Side-chain replacements in an antibody Fv against an actinomycete monooxygenase

The surface covered by this antibody Fv was a patch of helix and adjoining loop on a monooxygenase from Actinomycetes, where small nonpolar residues lay among acidic and basic ones. Every structure and binding outcome here was computed rather than measured.

Target sequence: MNAAESVGPVLHATPFARKVIAAIQDENEQVTVQDEGAYIRVLSPRICRLSRVGLEAATGVNVRFPGELEVVMSSFTGAMRLTEDDAIWQLAEDPW

Starting Fv: VH: QITLKESGPTLVKPTQTLTLTCTFSGFSSSSRRIPASWIRQPPGKALEWLASIDRDDDKYYNPSLKSRLTVTKDTSKNQVVLTMTNMDPVDTATYYCARKFGNLLDYWGQGTLVTVSS VL: DIQMTQSPSSLSTSVGDRVTITCRASQDLGRRLAWYQQKPGKAPKLLIYDAKTLQSGVASRFSGSGSGTDFTFTISSLQPEDVATYFCQQSYDSPLTFGQGTKLEIK

Computed backbone of the complex, before any changes:
């Protein structure tokens, strides 16, 4: 899958962001993680899904969602939808 | 499907140490970090959470039993082990392991009845 | 510790009836409440989490509602295979705690 059709968050390189990445890797296939030093780019072909429950499975503790995700997310690729339960990134032209 | 199975002794004498093993199987990747919880249920009584170990090996214990409990895991064998010291007849119960999914328990083993009797 | 109180402790009703079970927490949980089904001689099975979200593969006749301290579990039309004990569990904080259960029987 080429990078032009991939979507996902760009995260500050923090320990919490590593948990976010682990949760995304659990919930999506063929995730690419590009460590750029201060930032980590996470890319999933066409759609990237992150659930609050999946993130809490990775952290082992409750998470204030989406607020704690937003603190570590500097930008993203694609169109993003955030709820109290999910974050979804998808190709901007794809229907929800 | 992920399955869990408890194994260990079914009869223990008072003061002995109980060691139970939970074996995970049926998942597609051997790199899975088997997060687990142990729960017991005395016959006809409510469920009681004992201990948990998460994906990063952080451990959590029921405060009322903490001095008697140890939870460990061996990811290479897909096993989580509970040790409970100084067993007493009041500890007679069915012991379950379950997959820890945050603070939820989404897959459970069949359970194993442990009887503590002299 | 967060205490969970279920009501009723037992219930006997007919196939096709609507079943309602309540669970009260000793403190505000937000939505962090799960429901489990335990059939005789079997392990518990997660049915509902976050108060109202059905676990994958769970029949749509099961539902949950509530937030804060008061939660309700409903079976819209009781089936024979629904004979079980039902437990609530708070997923808010350690130690994890369960309601004492509601034993459901068919008349």

Residues are numbered sequentially along each chain, not by an antibody scheme. Each step was made on the current lead, initially this starting Fv.

The first step combined heavy-chain D56W, Y60R and G102R with light-chain Y92Q, and its predicted affinity trailed that of the current lead by a wide margin. Heavy-chain D56 in CDR-H2 had formed a salt bridge with target K19, and the backbone of light-chain Y92 had hydrogen-bonded to target N62, while the other two residues only grazed the surface. The variant had no reliable pose, and no single replacement could be blamed.

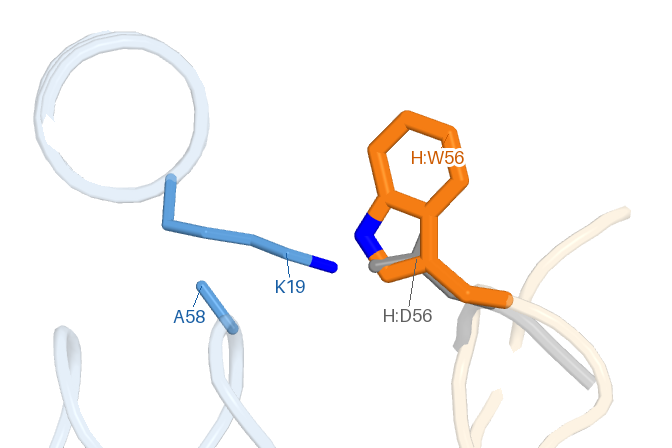
Heavy-chain D56W, overlaid on the earlier pose near target K19 and A58, with the old side chain gray, the new one orange and target residues blue. The close-ups each come from a single predicted structure, whose polar contacts are dashed; a bond that most other predictions lack is treated as absent in the text.

The variant with heavy-chain Y60W and light-chain R31Y, R32Y and Y92R was expected to bind far more weakly than the current lead. In CDR-L1, light-chain R31 had paired with target E84 and D85, while light-chain R32 had paired with target E56 and hydrogen-bonded to target N62 and the V63 backbone. Tyrosines cannot supply those salt bridges, which may partly explain why no convincing complex emerged.

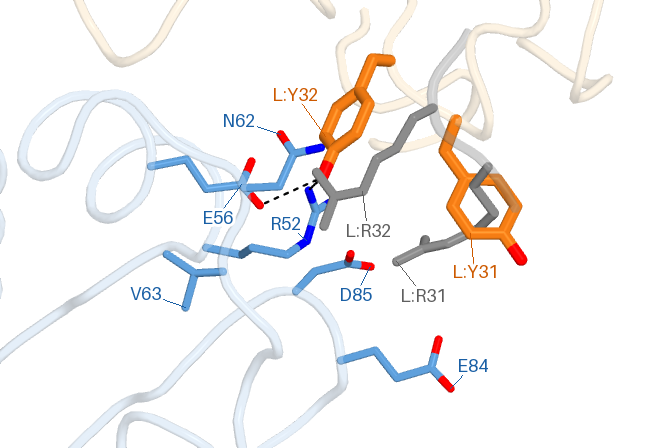
Light-chain R31Y and R32Y with target R52, E56, N62, V63, E84 and D85.

Heavy-chain L104W and light-chain R31H were modeled next, and appeared to impair binding severely. Heavy-chain L104 had only brushed target V53. A bulky tryptophan there might have crowded the interface, or the mostly neutral histidine might have failed to hold target E84 and D85. The uncertain pose left both possibilities open.

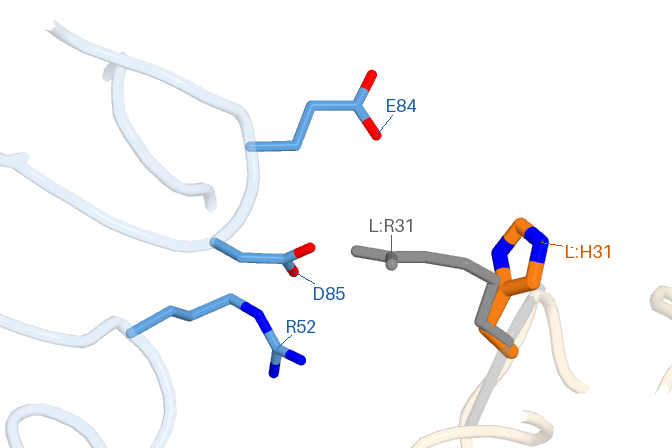
Light-chain R31H, overlaid on the earlier pose near target R52, E84 and D85.

With heavy-chain G102R alone, predicted affinity fell far below that of the current lead. This CDR-H3 glycine had rested lightly against target E56 and A57, probably with little room for a side chain. Arginine here was enough to leave the Fv without a dependable pose, and could by itself have accounted for the first step.

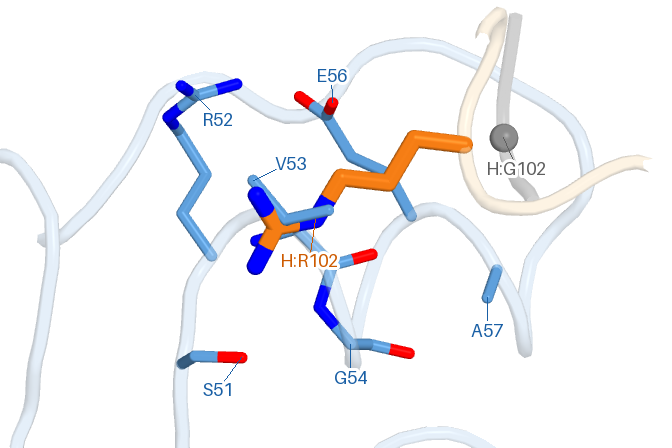
Heavy-chain G102R, overlaid on the earlier pose near target R52, V53, E56 and A57.

The variant pairing heavy-chain F101Y with light-chain R32Q was predicted to bind much more weakly. Heavy-chain F101 had lain against target V53, G54 and A57, and tyrosine preserved its ring. Glutamine, however, lacked the reach and charge with which light-chain R32 had engaged target E56. That looked like the harsher change, although this poorly defined complex could not separate the two.

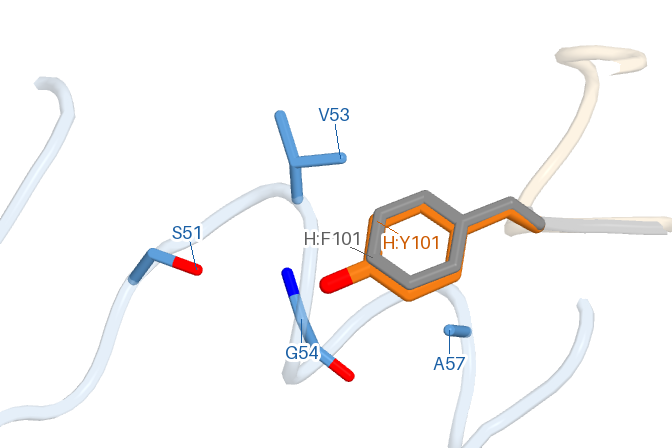
Heavy-chain F101Y, overlaid on the earlier pose near target S51, V53, G54 and A57.

Light-chain D50I, when modeled, appeared to weaken binding greatly. The CDR-L2 aspartate had formed a salt bridge with target R52, despite lying near target D85. Isoleucine removed both the attraction and the repulsion, and no clear pose remained, suggesting that the salt bridge mattered more.

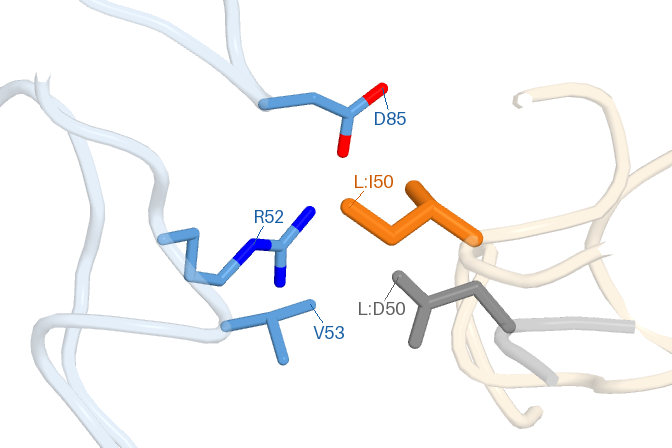
Light-chain D50I with target R52, V53 and D85.

For heavy-chain G102K with N103D, computed affinity lagged far behind that of the current lead. Lysine again put a long side chain beside target E56 and A57, while aspartate added a charge where asparagine had just reached target N62. The Fv could not be placed reliably, and crowding at heavy-chain position 102 was a plausible cause.

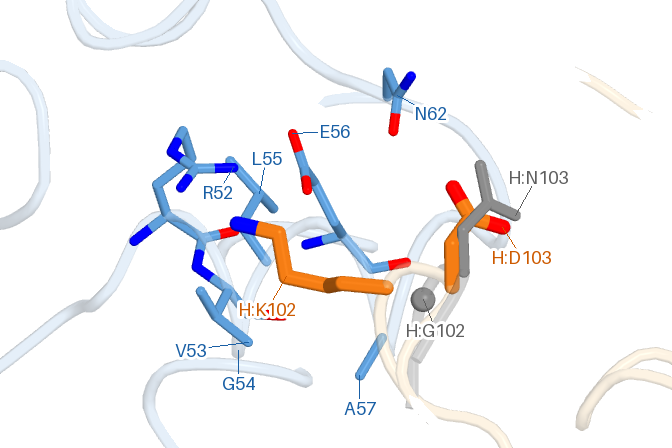
Heavy-chain G102K and N103D, overlaid on the earlier pose near target V53, E56, A57 and N62.

The heavy-chain G102A variant was expected to bind more weakly, though the loss was smaller than with arginine. Even a methyl group near target E56 and A57 made the pose uncertain. I took this to mean that the loop needed either glycine's small size or its backbone freedom. The starting Fv remained the current lead.

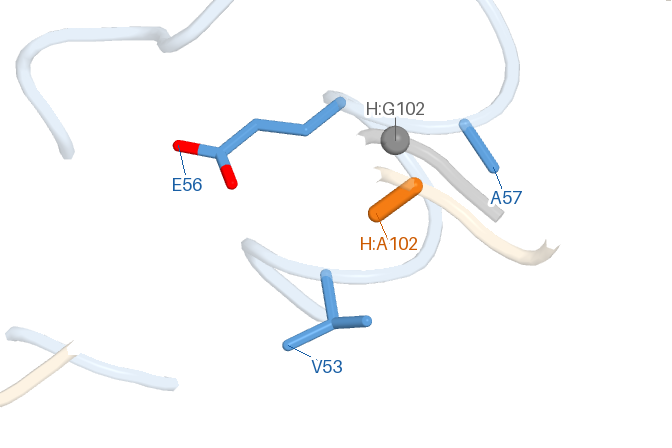
Heavy-chain G102A with target V53, E56 and A57.

Heavy-chain F101Y was then modeled alone and appeared to enhance binding, so it became the current lead. Tyrosine covered target V53, G54 and A57 just as phenylalanine had. Elsewhere, heavy-chain R55 lost its packing against target A58, and heavy-chain K100 its hydrogen bond to the target G60 backbone, so the contacts did not explain the gain. The result did point to light-chain R32Q as the damaging half of the earlier pair.

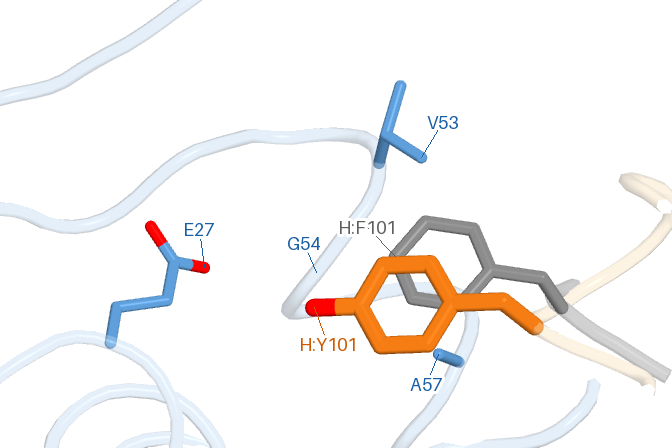
Heavy-chain F101Y with target E27, V53, G54 and A57.

With heavy-chain S29N, R55W, D56G and Y101R together, predicted affinity exceeded that of the current lead, and all four were carried forward. Heavy-chain positions 55 and 56 gave up their salt bridges to target D26 and K19, respectively. In exchange, the tryptophan lay against target K19 and T59 and made a backbone-to-backbone hydrogen bond with the latter. Heavy-chain R101 rested on target V53, E56 and A57, presumably using its aliphatic stem, while position 29 made no lasting contact before or after.

The pose also shifted, bringing heavy-chain P35 onto target T59 and G60 and heavy-chain D54 onto target V61, while light-chain R32 lost its hydrogen bond to target N62. Broader packing may have outweighed the lost polar contacts, but no one replacement could be credited.

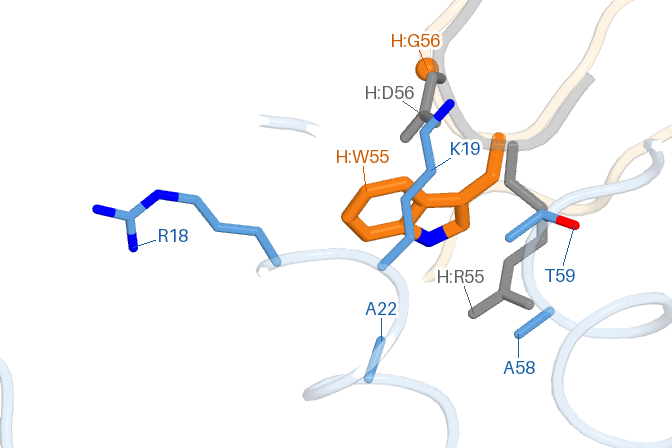
Heavy-chain R55W and D56G near target R18, K19, A22, A58 and T59, with the old binder overlaid on the new pose.

The light-chain Y49E variant was predicted to bind more weakly than the current lead. This framework tyrosine had packed against target V53, whereas glutamate hardly reached it. A carboxylate was probably a poor substitute for an aromatic ring beside a nonpolar valine.

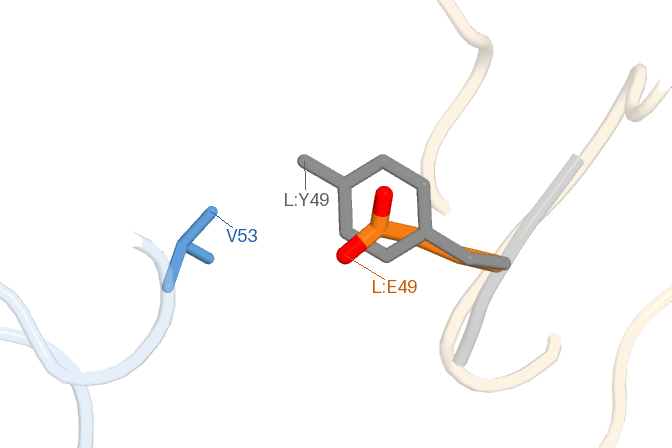
Light-chain Y49E with target V53.

Modeled as a pair, heavy-chain R101K and N103T appeared to impair binding sharply. In the current lead, heavy-chain N103 lay against target N62 and hydrogen-bonded to it through its own backbone. Lysine kept the charge at position 101, but threonine introduced a branch next to that backbone and may have disturbed it. No trustworthy pose emerged, and either replacement could have contributed.

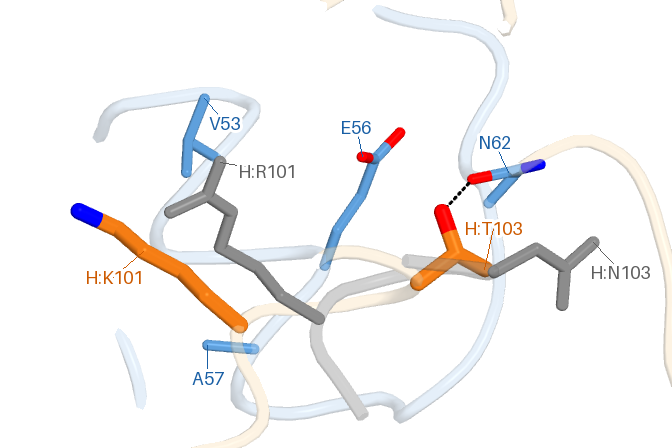
Heavy-chain R101K and N103T with target V53, E56, A57 and N62.

Heavy-chain N103F alone gave a predicted affinity far short of the current lead's. A large ring replaced the compact amide beside target N62, and the complex became ill defined. Either added bulk or lost polarity could have been responsible.

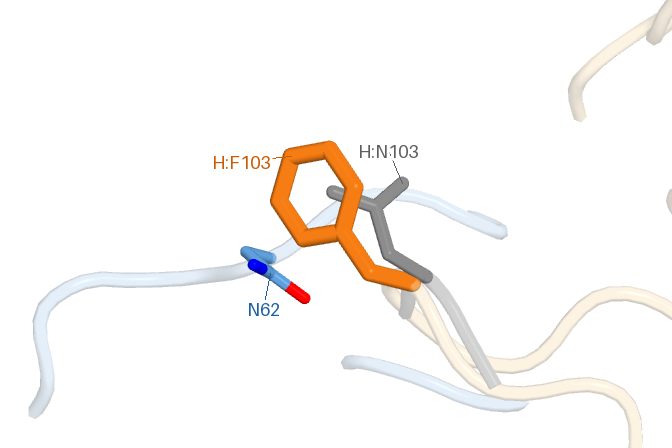
Heavy-chain N103F, overlaid on the earlier pose near target N62.

The heavy-chain N103V variant was also expected to bind far more weakly. Valine is close to asparagine in size, yet it too left no settled pose, so bulk alone was an unlikely explanation. Asparagine's particular shape and polarity probably helped hold the loop against target N62.

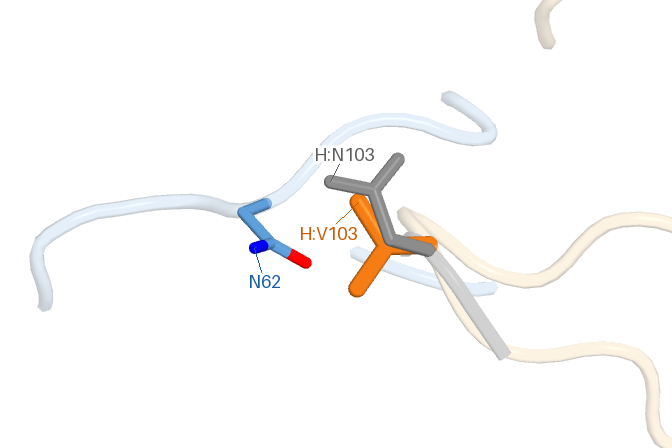
Heavy-chain N103V, overlaid on the earlier pose near target N62.

Heavy-chain R32F and G102A were modeled with light-chain R31I and R32Y, and the set appeared to damage binding heavily. Heavy-chain R32 had made no persistent contact, but heavy-chain G102 by now shared a backbone-to-backbone hydrogen bond with target E56, and the light-chain arginines had paired with target D85 and E56. Disturbing these together plausibly explained the lack of a credible pose.

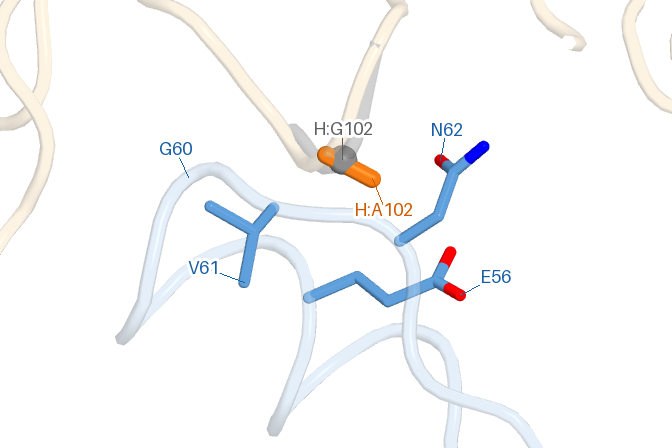
Heavy-chain G102A, overlaid on the earlier pose near target E56, G60, V61 and N62.

The predicted affinity conferred by heavy-chain G56D and R101I exceeded that of the current lead, and both were kept. Aspartate restored the salt bridge with target K19, now alongside heavy-chain W55. Isoleucine took over the packing against target V53, E56 and A57, where a nonpolar side chain should suit the valine and alanine. Packing of heavy-chain P35 on target T59 and of heavy-chain K100 on target G60 was lost. Either replacement, or both, could have produced the gain.

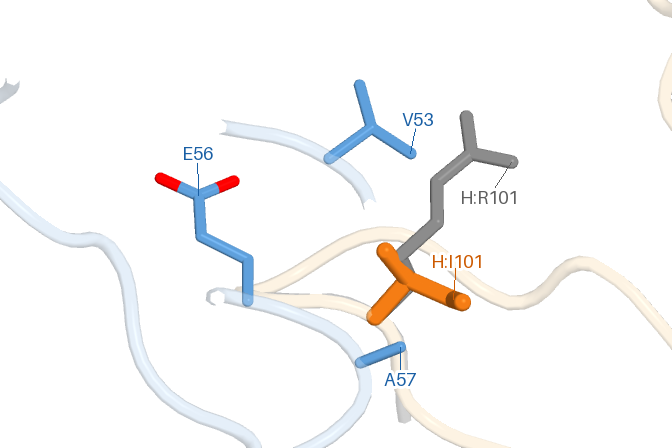
Heavy-chain R101I with target V53, E56 and A57.

This design was the best overall, with a confidently modeled interface and far better predicted binding than the start, from which it differed by heavy-chain S29N, R55W and F101I.

Final Fv: VH: QITLKESGPTLVKPTQTLTLTCTFSGFSNSSRRIPASWIRQPPGKALEWLASIDWDDDKYYNPSLKSRLTVTKDTSKNQVVLTMTNMDPVDTATYYCARKIGNLLDYWGQGTLVTVSS VL: DIQMTQSPSSLSTSVGDRVTITCRASQDLGRRLAWYQQKPGKAPKLLIYDAKTLQSGVASRFSGSGSGTDFTFTISSLQPEDVATYFCQQSYDSPLTFGQGTKLEIK

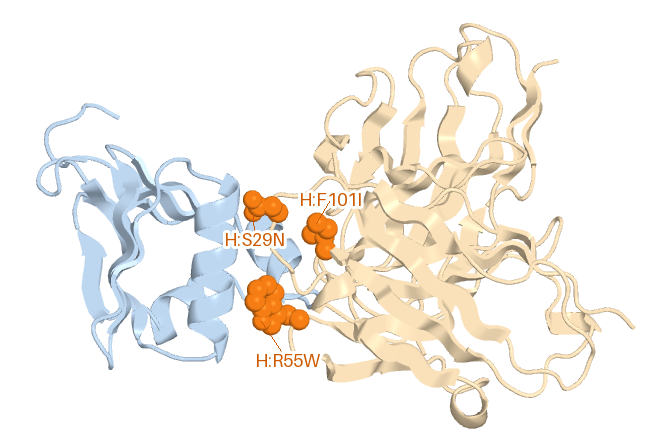
The final complex, with the target pale blue, the binder pale orange and side chains that differ from the start as orange spheres.

Taken together, the predictions favored a CDR-H3 fitted closely to the target's helix and loop. Heavy-chain position 101 accepted varied side chains able to cover target V53 and A57, with isoleucine in the best design, whereas position 102 called for glycine and position 103 for asparagine. In CDR-H2, the preferred combination was heavy-chain W55, spread over target K19, A22, A58 and T59, with heavy-chain D56 pairing with that lysine. Light-chain Y49 supplied an aromatic ring for target V53, and the charges were best kept complementary: light-chain R31 to target E84 and D85, light-chain R32 to target E56, and light-chain D50 to target R52. The predictions argued against neutralizing those light-chain charges, putting an acid at light-chain position 49, enlarging heavy-chain G102, or exchanging heavy-chain N103 for a branched or aromatic residue.